Shaping a nanobody against an Hpt domain

The surface covered by this nanobody is a helical face of an Hpt domain-containing protein from a Verrucomicrobiota bacterium. It mixes aliphatic and aromatic side chains with charged ones, mostly acidic. All structures and binding effects described here come from computational prediction, not from experiments.

Target sequence: MGSIHSDPRQLPLLDYHQLETFAVIGVADYLRLLTEVIEDIPKQMDQIRAAIQEGNVPQILARAHGLRGLVAYFGCVAMTESLAQLEKQEHFPPAQATAIHAELQSVWQQSLAALNAWQQSLPSSSP

Starting nanobody: EVQLVESGGGLVQAGGSLRLSCVASGITYSLDAMAWYRQPPGNERDWVATILDGFTYYADSVKGRFTVSRDNAKNTLYLQMNSLEPEDTATYYCWDFDNKIWGQGTLVTVSS

Predicted starting complex, target first:
């Protein structure tokens, strides 16, 4: 029920079908993996920022592509789209590094909140 | 059909090392999203390590001691296990997230 407070600019955050497919191994095992992935994603975004600061366009594109693939496994639609749009940029002025990182961080924070809410809606895994 | 076969298990003393292999067979196979799990005797299956394309993740109990890797030319997933402890005793399984199949398992016994 609880989606009556839609923000008109709110983007689709998660593909719940994809999440359920990946969680088929078991909720407890999925949550342990997700915990590690959640800790890694900010580090990956920091590496994108660093690559922009260095003007290393091949590294920017490779890291954005890799991170897009990673978050797609967990159904993170908004993150996937943001990273796909980053991959399409023609120019990466180093002065934009902080702004690009802040935009990715904002989408990630919303995605993480949605992931946490999804996790709380699951029944406990049982042995 | 697609099959996963683990090997490399055996008896080893605490502090020792083993390398497990998981060989995938089939017409076309990719090791993009793979994991290692283990089942200690009399206990439930427990997550060990996952590889998602170029990203690797580990359970806290094995971080720094175990390394997952793959050789796509050989269709083989590896688990390098160092500094083994008796608590690592288990049957080790590989799992393929894309094909949703398990291997048959390989037994690792770590004696004190």
């Amino acid at each position: 029920m609880g989606s009556i407070h839609s923000d008109p600019r709110q983007l689709p955050l998660l593909d719940y079908h994809q999440l359920e497919t990946f969680a088929v191994i078991g909720v407890a095992d999925y949550l342990r993996l997700l915990t590690e992935v959640i800790e890694d994603i900010p580090k990956q975004m920091d590496q994108i920022r660093a690559a922009i600061q260095e003007g290393n366009v091949p590294q920017i594109l490779a890291r954005a592509h890799g991170l897009r693939g990673l978050v797609a496994y967990f159904g993170c639609v908004a993150m996937t789209e943001s990273l796909a749009q980053l991959e399409k940029q023609e120019h990466f002025p180093p002065a934009q590094a902080t702004a690009i990182h802040a935009e990715l961080q904002s989408v990630w924070q919303q995605s993480l909140a949605a992931l946490n809410a999804w996790q709380q809606s699951l029944p406990s895994s049982s042995p | 059909e697609v099959q996963l076969v683990e090997s490399g298990g055996g008896l080893v003393q605490a502090g020792g090392s083993l390398r497990l292999s998981c060989v995938a067979s089939g017409i076309t196979y990719s090791l993009d999203a793979m994991a290692w799990y283990r089942q200690p005797p009399g206990n439930e299956r427990d997550w060990v390590a996952t590889i998602l394309d170029g990203f690797t993740y580990y359970a806290d109990s094995v971080k720094g001691r175990f390394t997952v890797s793959r050789d796509n030319a050989k269709n083989t997933l590896y688990l390098q296990m160092n500094s083994l402890e008796p608590e690592d005793t288990a049957t080790y399984y590989c799992w393929d997230f894309d094909n949703k199949i398990w291997g048959q398992g390989t037994l690792v016994t770590v004696s004190s």

Numbering runs sequentially along each chain, without an antibody scheme. The binder's CDR2 lies across target Leu33, Leu70 and Tyr73, while CDR3 meets target Phe22, Val24 and Ile25. Each mutant is made from and compared with the incumbent, the best design so far.

The first mutant changes leucine 52 to aspartate, aspartate 53 to lysine, phenylalanine 55 to asparagine and phenylalanine 97 to tyrosine. Leu52 rests against target Phe22, Leu70, Tyr73 and Phe74, and Asp53 grazes Tyr73. Phe55 covers target Gln44, Gly66 and Leu70, and Phe97 meets Phe22. Predicted binding is greatly reduced, and no reliable binding arrangement emerges. Burying a charge in a hydrophobic patch is usually costly, which makes Asp52 one suspect among the four.

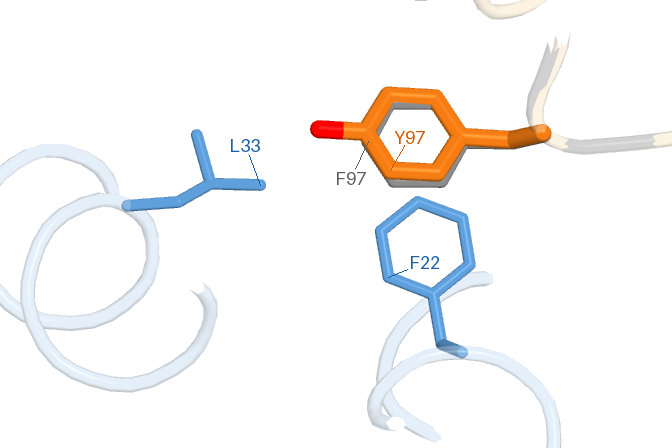
Phenylalanine 97 to tyrosine, overlaid on the earlier pose near target Phe22 and Leu33, with the old side chain gray, the new one orange and target residues blue. These views use one predicted model apiece and draw its polar contacts as dashes; the discussion ignores those that don't recur across predictions.

Phenylalanine 55 to arginine, on its own, replaces the ring lying over target Gln44, Gly66 and Leu70. It is predicted to be strongly deleterious, leaving the nanobody's placement uncertain. Glycine leaves a shallow space on a helix, and a flat, nonpolar ring probably fills it better than a flexible, charged chain.

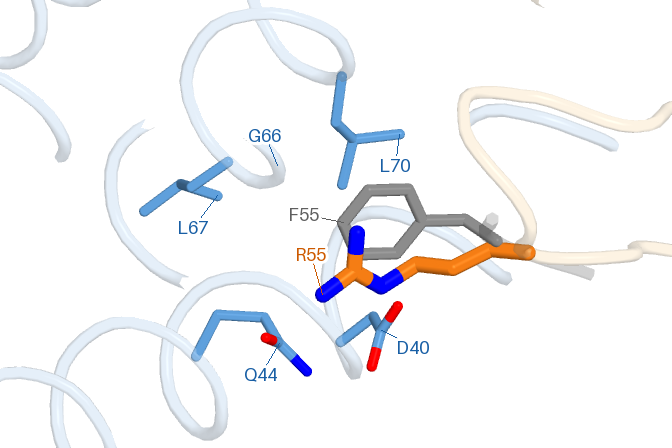
Phenylalanine 55 to arginine near target Gln44, Gly66 and Leu70.

Another mutant combines alanine 33 to leucine, phenylalanine 55 to tyrosine and tryptophan 95 to glycine. Ala33 touches target Tyr73, Phe55 covers the Gly66 site, and Trp95 leans on target Val24 and Ile25. Predicted binding is sharply reduced. With no dependable model of the complex, blame is hard to assign, though glycine removes a large hydrophobic surface and may loosen CDR3.

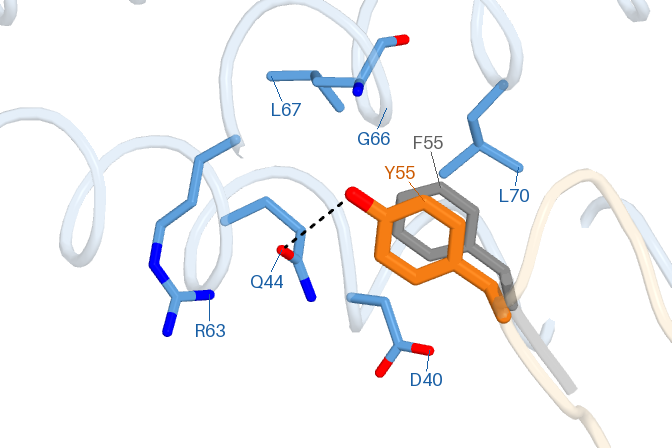
Phenylalanine 55 to tyrosine near target Gln44, Gly66, Leu67 and Leu70.

Next come alanine 33 to phenylalanine, phenylalanine 55 to leucine and tyrosine 57 to serine. Alongside the contacts of Ala33 and Phe55 just described, Tyr57 lies against target Leu33, Glu36, Val37, Asp40 and Leu70, and hydrogen-bonds to Asp40. The combination is predicted to be highly deleterious, again without a settled pose. Serine is too short to span that site, so losing both CDR2 rings is a plausible cause.

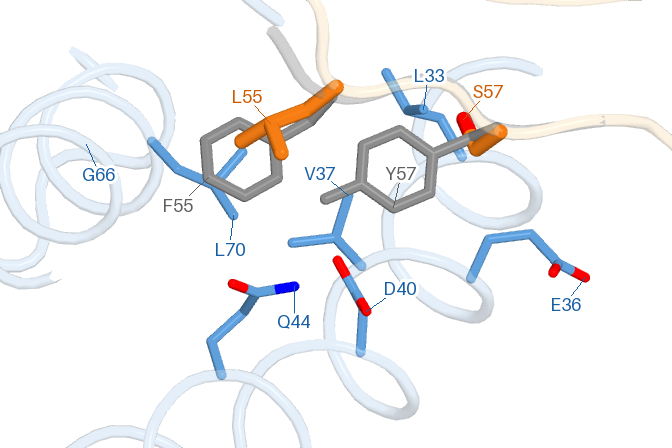
Tyrosine 57 to serine and phenylalanine 55 to leucine, overlaid on the earlier pose near target Leu33, Asp40 and Leu70.

Threonine 50 to tyrosine is then joined by leucine 52 to valine, phenylalanine 55 to asparagine and tryptophan 95 to tyrosine. Thr50 touches target Leu33, Leu52 and Phe55 share target Leu70, and Trp95 meets Val24 and Ile25. Predicted binding is much reduced, and the model finds no convincing fit. One position gains bulk while three lose it, so crowding and lost packing could both contribute.

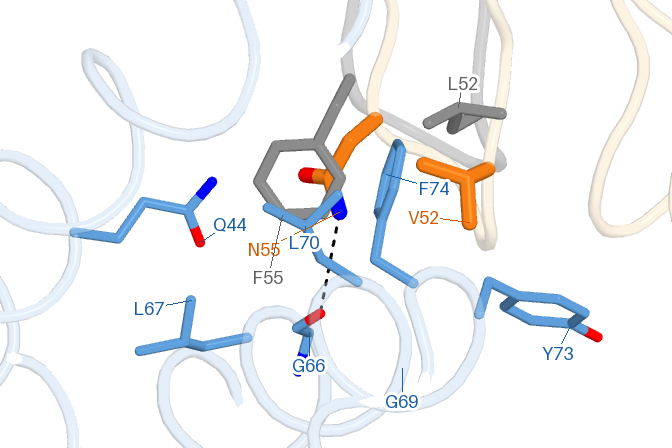
Leucine 52 to valine and phenylalanine 55 to asparagine near target Gly66, Leu70 and Tyr73.

Phenylalanine 97 to tyrosine now appears alone, adding a hydroxyl to the CDR3 ring that contacts target Phe22. Predicted binding is improved, and this mutant becomes the incumbent. Tyr97 keeps Phe22 and also reaches target Leu33, while binder Asp53 now lies against target Tyr73 and hydrogen-bonds to it. The slightly longer side chain may seat the loops more snugly. The first mutant contained this same mutation, so a poor combination can conceal a useful change.

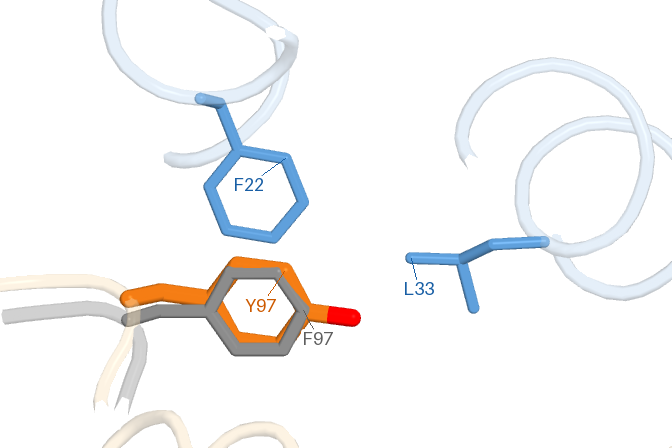
Phenylalanine 97 to tyrosine beside target Phe22 and Leu33.

The following mutant carries alanine 33 to valine, leucine 52 to valine, aspartate 53 to glutamate and phenylalanine 55 to tyrosine. The first three original residues all touch target Tyr73, and Phe55 occupies the Gly66 site. A large reduction in binding is predicted. Val33 keeps Tyr73, but Val52 loses target Phe22 and Phe74, and Glu53 trades Tyr73 for Gly69. Tyr55 adds a hydrogen bond to the backbone of target Leu67, while binder Trp47 loses target Glu36 and binder Lys100 loses Thr21. The new bond apparently cannot offset the thinner packing.

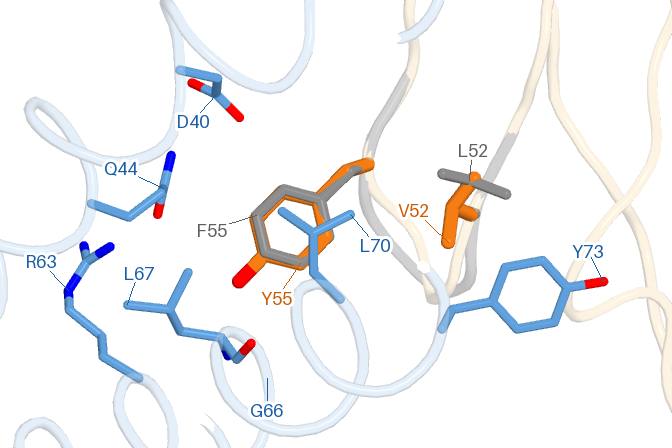
Phenylalanine 55 to tyrosine and leucine 52 to valine near target Leu67, Leu70 and Tyr73.

Consider leucine 52 to isoleucine with aspartate 53 to leucine and lysine 100 to glutamine. Leu52 sits in the target's aromatic cluster, Asp53 bonds to Tyr73, and Lys100 touches target Thr21 and Val24. Together they are predicted to be beneficial, and all three enter the incumbent. Ile52 gives up target Phe22 but holds Leu70, Tyr73 and Phe74. Leu53 covers Gly69 and Tyr73, and Gln100 keeps Val24. Binder Asp98 now contacts target Tyr73 and takes over the hydrogen bond. The gain may reflect extra nonpolar cover with that bond preserved, though no mutation is isolated.

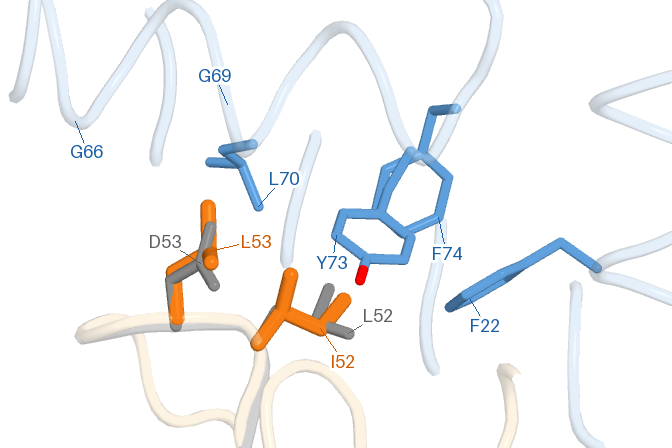
Leucine 52 to isoleucine and aspartate 53 to leucine near target Gly69, Leu70, Tyr73 and Phe74.

Phenylalanine 55 to tyrosine is paired with two reversions, tyrosine 97 to phenylalanine and glutamine 100 to lysine. The outgoing residues touch the target's Gly66 site, Phe22 and Val24, respectively. Predicted binding is reduced. Tyr55 again bonds to the target's Leu67 backbone, and binder Trp47 gains a backbone hydrogen bond with target Asp29. Phe97 retains Phe22, but Lys100 only brushes Thr21. Undoing the earlier gain at position 97 may explain part of the decline.

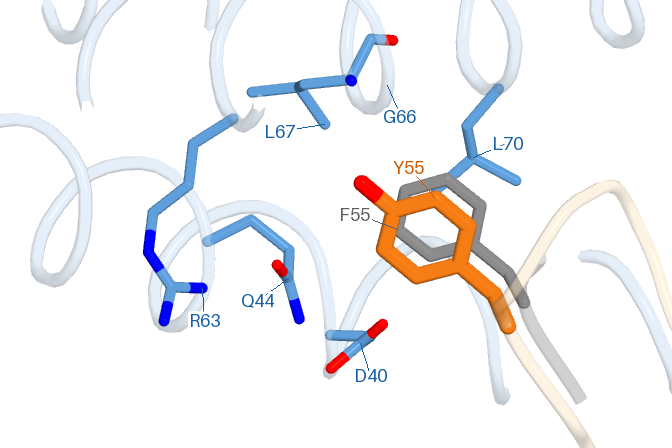
Phenylalanine 55 to tyrosine near target Gln44, Gly66 and Leu67.

A further mutant has leucine 53 to aspartate, tyrosine 57 to phenylalanine and glutamine 100 to lysine. Leu53 covers target Gly69 and Tyr73, Tyr57 bonds to Asp40, and Gln100 touches Val24. This set is predicted to be deleterious. Asp53 scarcely reaches Gly69, and Lys100 shifts to Thr21. Phe57 keeps the ring's packing but has no hydroxyl to offer target Asp40. Both the lost bond and the lost nonpolar cover are reasonable explanations.

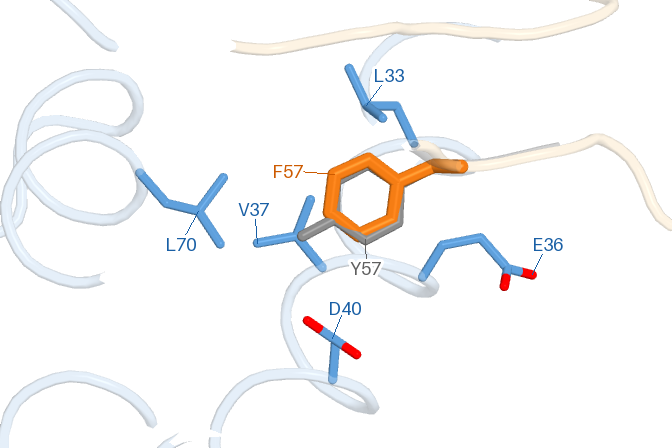
Tyrosine 57 to phenylalanine near target Leu33, Val37 and Asp40.

Tyrosine 29 to alanine removes a CDR1 ring that has no persistent contact with the target. Predicted binding is essentially unchanged, and the incumbent stays. Ala29 makes no lasting contact either, suggesting that the ring is dispensable for this interface.

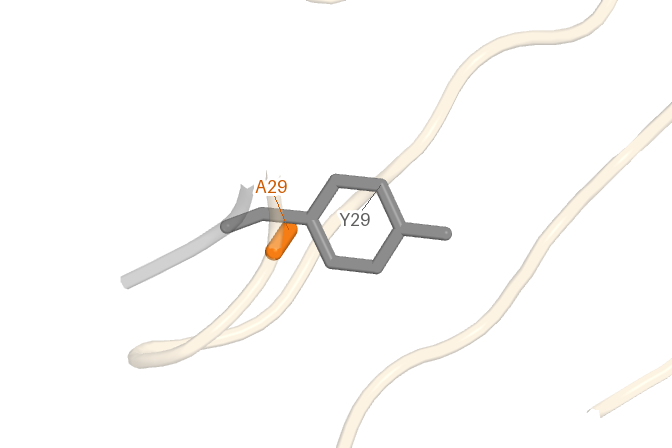
Tyrosine 29 to alanine, with no target residue close enough to draw.

Tyrosine 97 to isoleucine exchanges the ring against target Phe22 for a branched aliphatic group. The mutation is predicted to be severely deleterious. Ile97 holds no stable contact, binder Asp46 loses its salt bridge to target Arg32, and binder Trp102 leaves target Ile25. Hydrophobicity alone seems insufficient here, and the ring may help position the framework too.

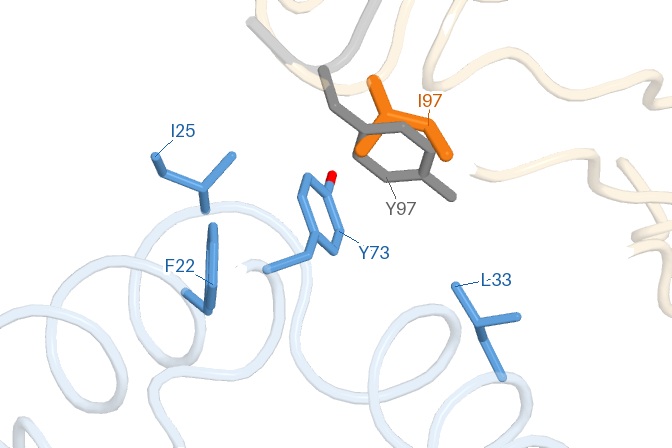
Tyrosine 97 to isoleucine near target Phe22, Ile25 and Leu33.

Threonine 28 to glycine alters a CDR1 residue with no regular partner on the target. It is predicted to be neutral and is not kept. Gly28 also stays off the target, and any added flexibility appears to matter little.

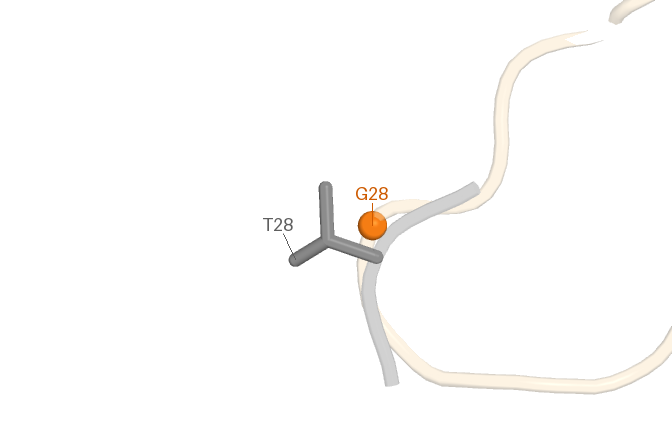
Threonine 28 to glycine, with no target residue near enough to show.

Now take aspartate 32 to glutamate, leucine 53 to isoleucine, tyrosine 97 to leucine and aspartate 98 to glutamate. Asp32 skims target Tyr73, Leu53 and Asp98 both press against it, and Tyr97 meets Phe22. Predicted binding is drastically reduced. Glu32 has no stable partner, while Ile53, Leu97 and Glu98 only graze target Gly69, Phe22 and Tyr73, respectively. The hydrogen bond from position 98 is gone. Chemically similar residues can differ enough in shape to spoil a fit, although losing the ring at 97 might suffice here.

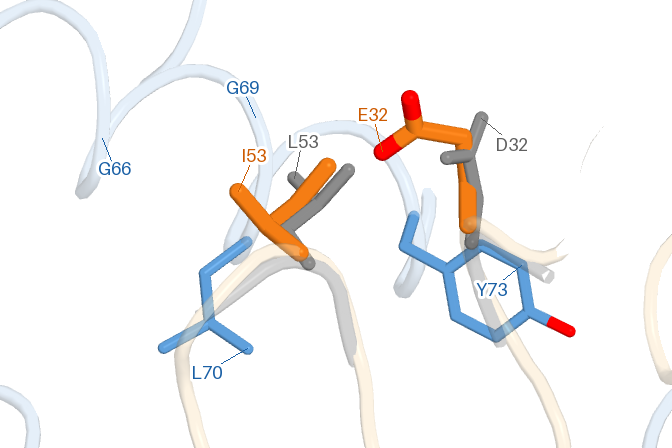
Leucine 53 to isoleucine and aspartate 32 to glutamate near target Gly69 and Tyr73.

Tyrosine 97 to aspartate puts a short acid in place of the ring touching target Phe22. Predicted binding is reduced. Asp97 hydrogen-bonds to target Tyr73, but binder Asp98 loses its hold there, and binder Tyr37 loses target Ile25. The new bond thus merely replaces another while the aromatic contact disappears. Why aspartate costs less than isoleucine is not clear from the contacts.

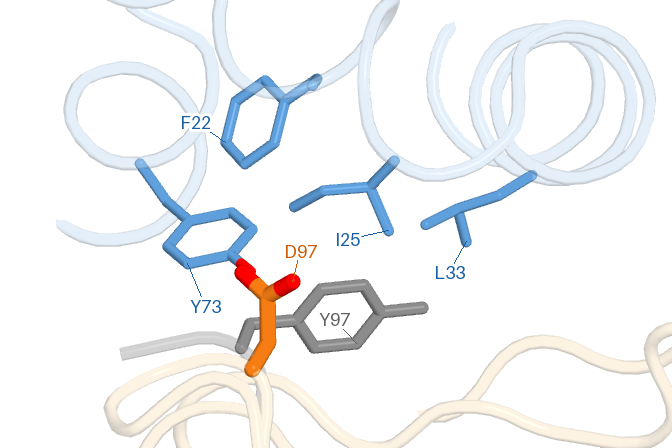
Tyrosine 97 to aspartate near target Phe22 and Tyr73.

Within CDR1, threonine 28 to glycine and tyrosine 29 to alanine return with serine 30 to asparagine and alanine 33 to methionine. Only Ala33 consistently touches the target, at Tyr73. Predicted binding is improved, and the incumbent takes all four. Met33 keeps Tyr73 and extends to target Phe22, while the other three remain out of contact. Since the mutations at 28 and 29 are neutral singly, flexible methionine fitting between aromatic rings is the likeliest reason, though Asn30 or a joint effect cannot be excluded.

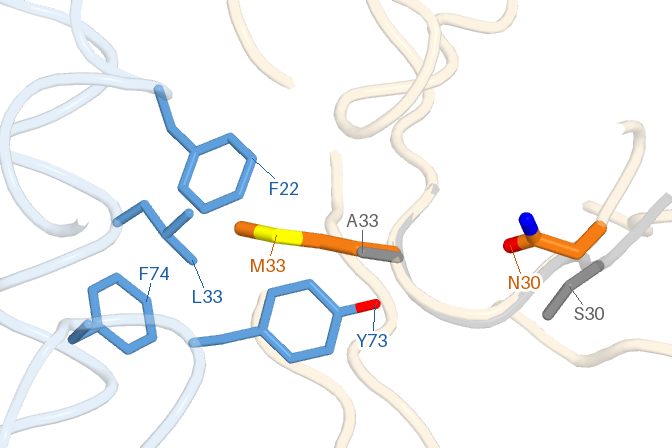
Alanine 33 to methionine and serine 30 to asparagine, with target Phe22, Leu33, Tyr73 and Phe74.

This mutant is the best design overall. Its interface is modelled with confidence, and its predicted binding is greatly improved over the start.

Final nanobody: EVQLVESGGGLVQAGGSLRLSCVASGIGANLDMMAWYRQPPGNERDWVATIILGFTYYADSVKGRFTVSRDNAKNTLYLQMNSLEPEDTATYYCWDYDNQIWGQGTLVTVSS

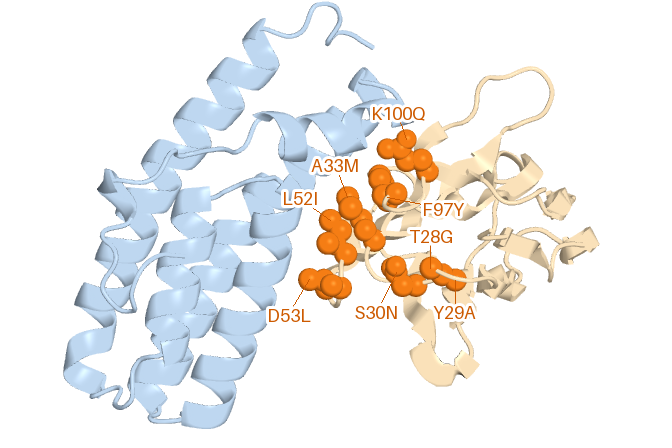
The final complex, with the target pale blue, the binder pale orange and side chains that differ from the start as orange spheres.

The predictions favor close nonpolar cover of the target's Phe22, Leu70, Tyr73 and Phe74. At binder position 97 they favor an aromatic ring, with tyrosine preferred. Met33, Ile52 and Leu53 suit the area around target Tyr73, with Asp98 supplying a hydrogen bond, though none is tested alone. They also favor keeping Phe55 over target Gly66 and Tyr57 bonded to target Asp40. The best model retains binder Tyr37, Trp95 and Trp102 against target Ile25, Trp47 and Thr50 against Leu33, and salt bridges from binder Asp46 and Lys63 to target Arg32 and Glu36. Binder positions 28 and 29 tolerate smaller residues.

The clearest things to avoid, by these predictions, are arginine at 55 and an aliphatic or acidic residue at 97. Mutants with aspartate or valine at 52, or with any replacement at 55, 57 or 95, also fare poorly, although most carry other mutations that may share the blame.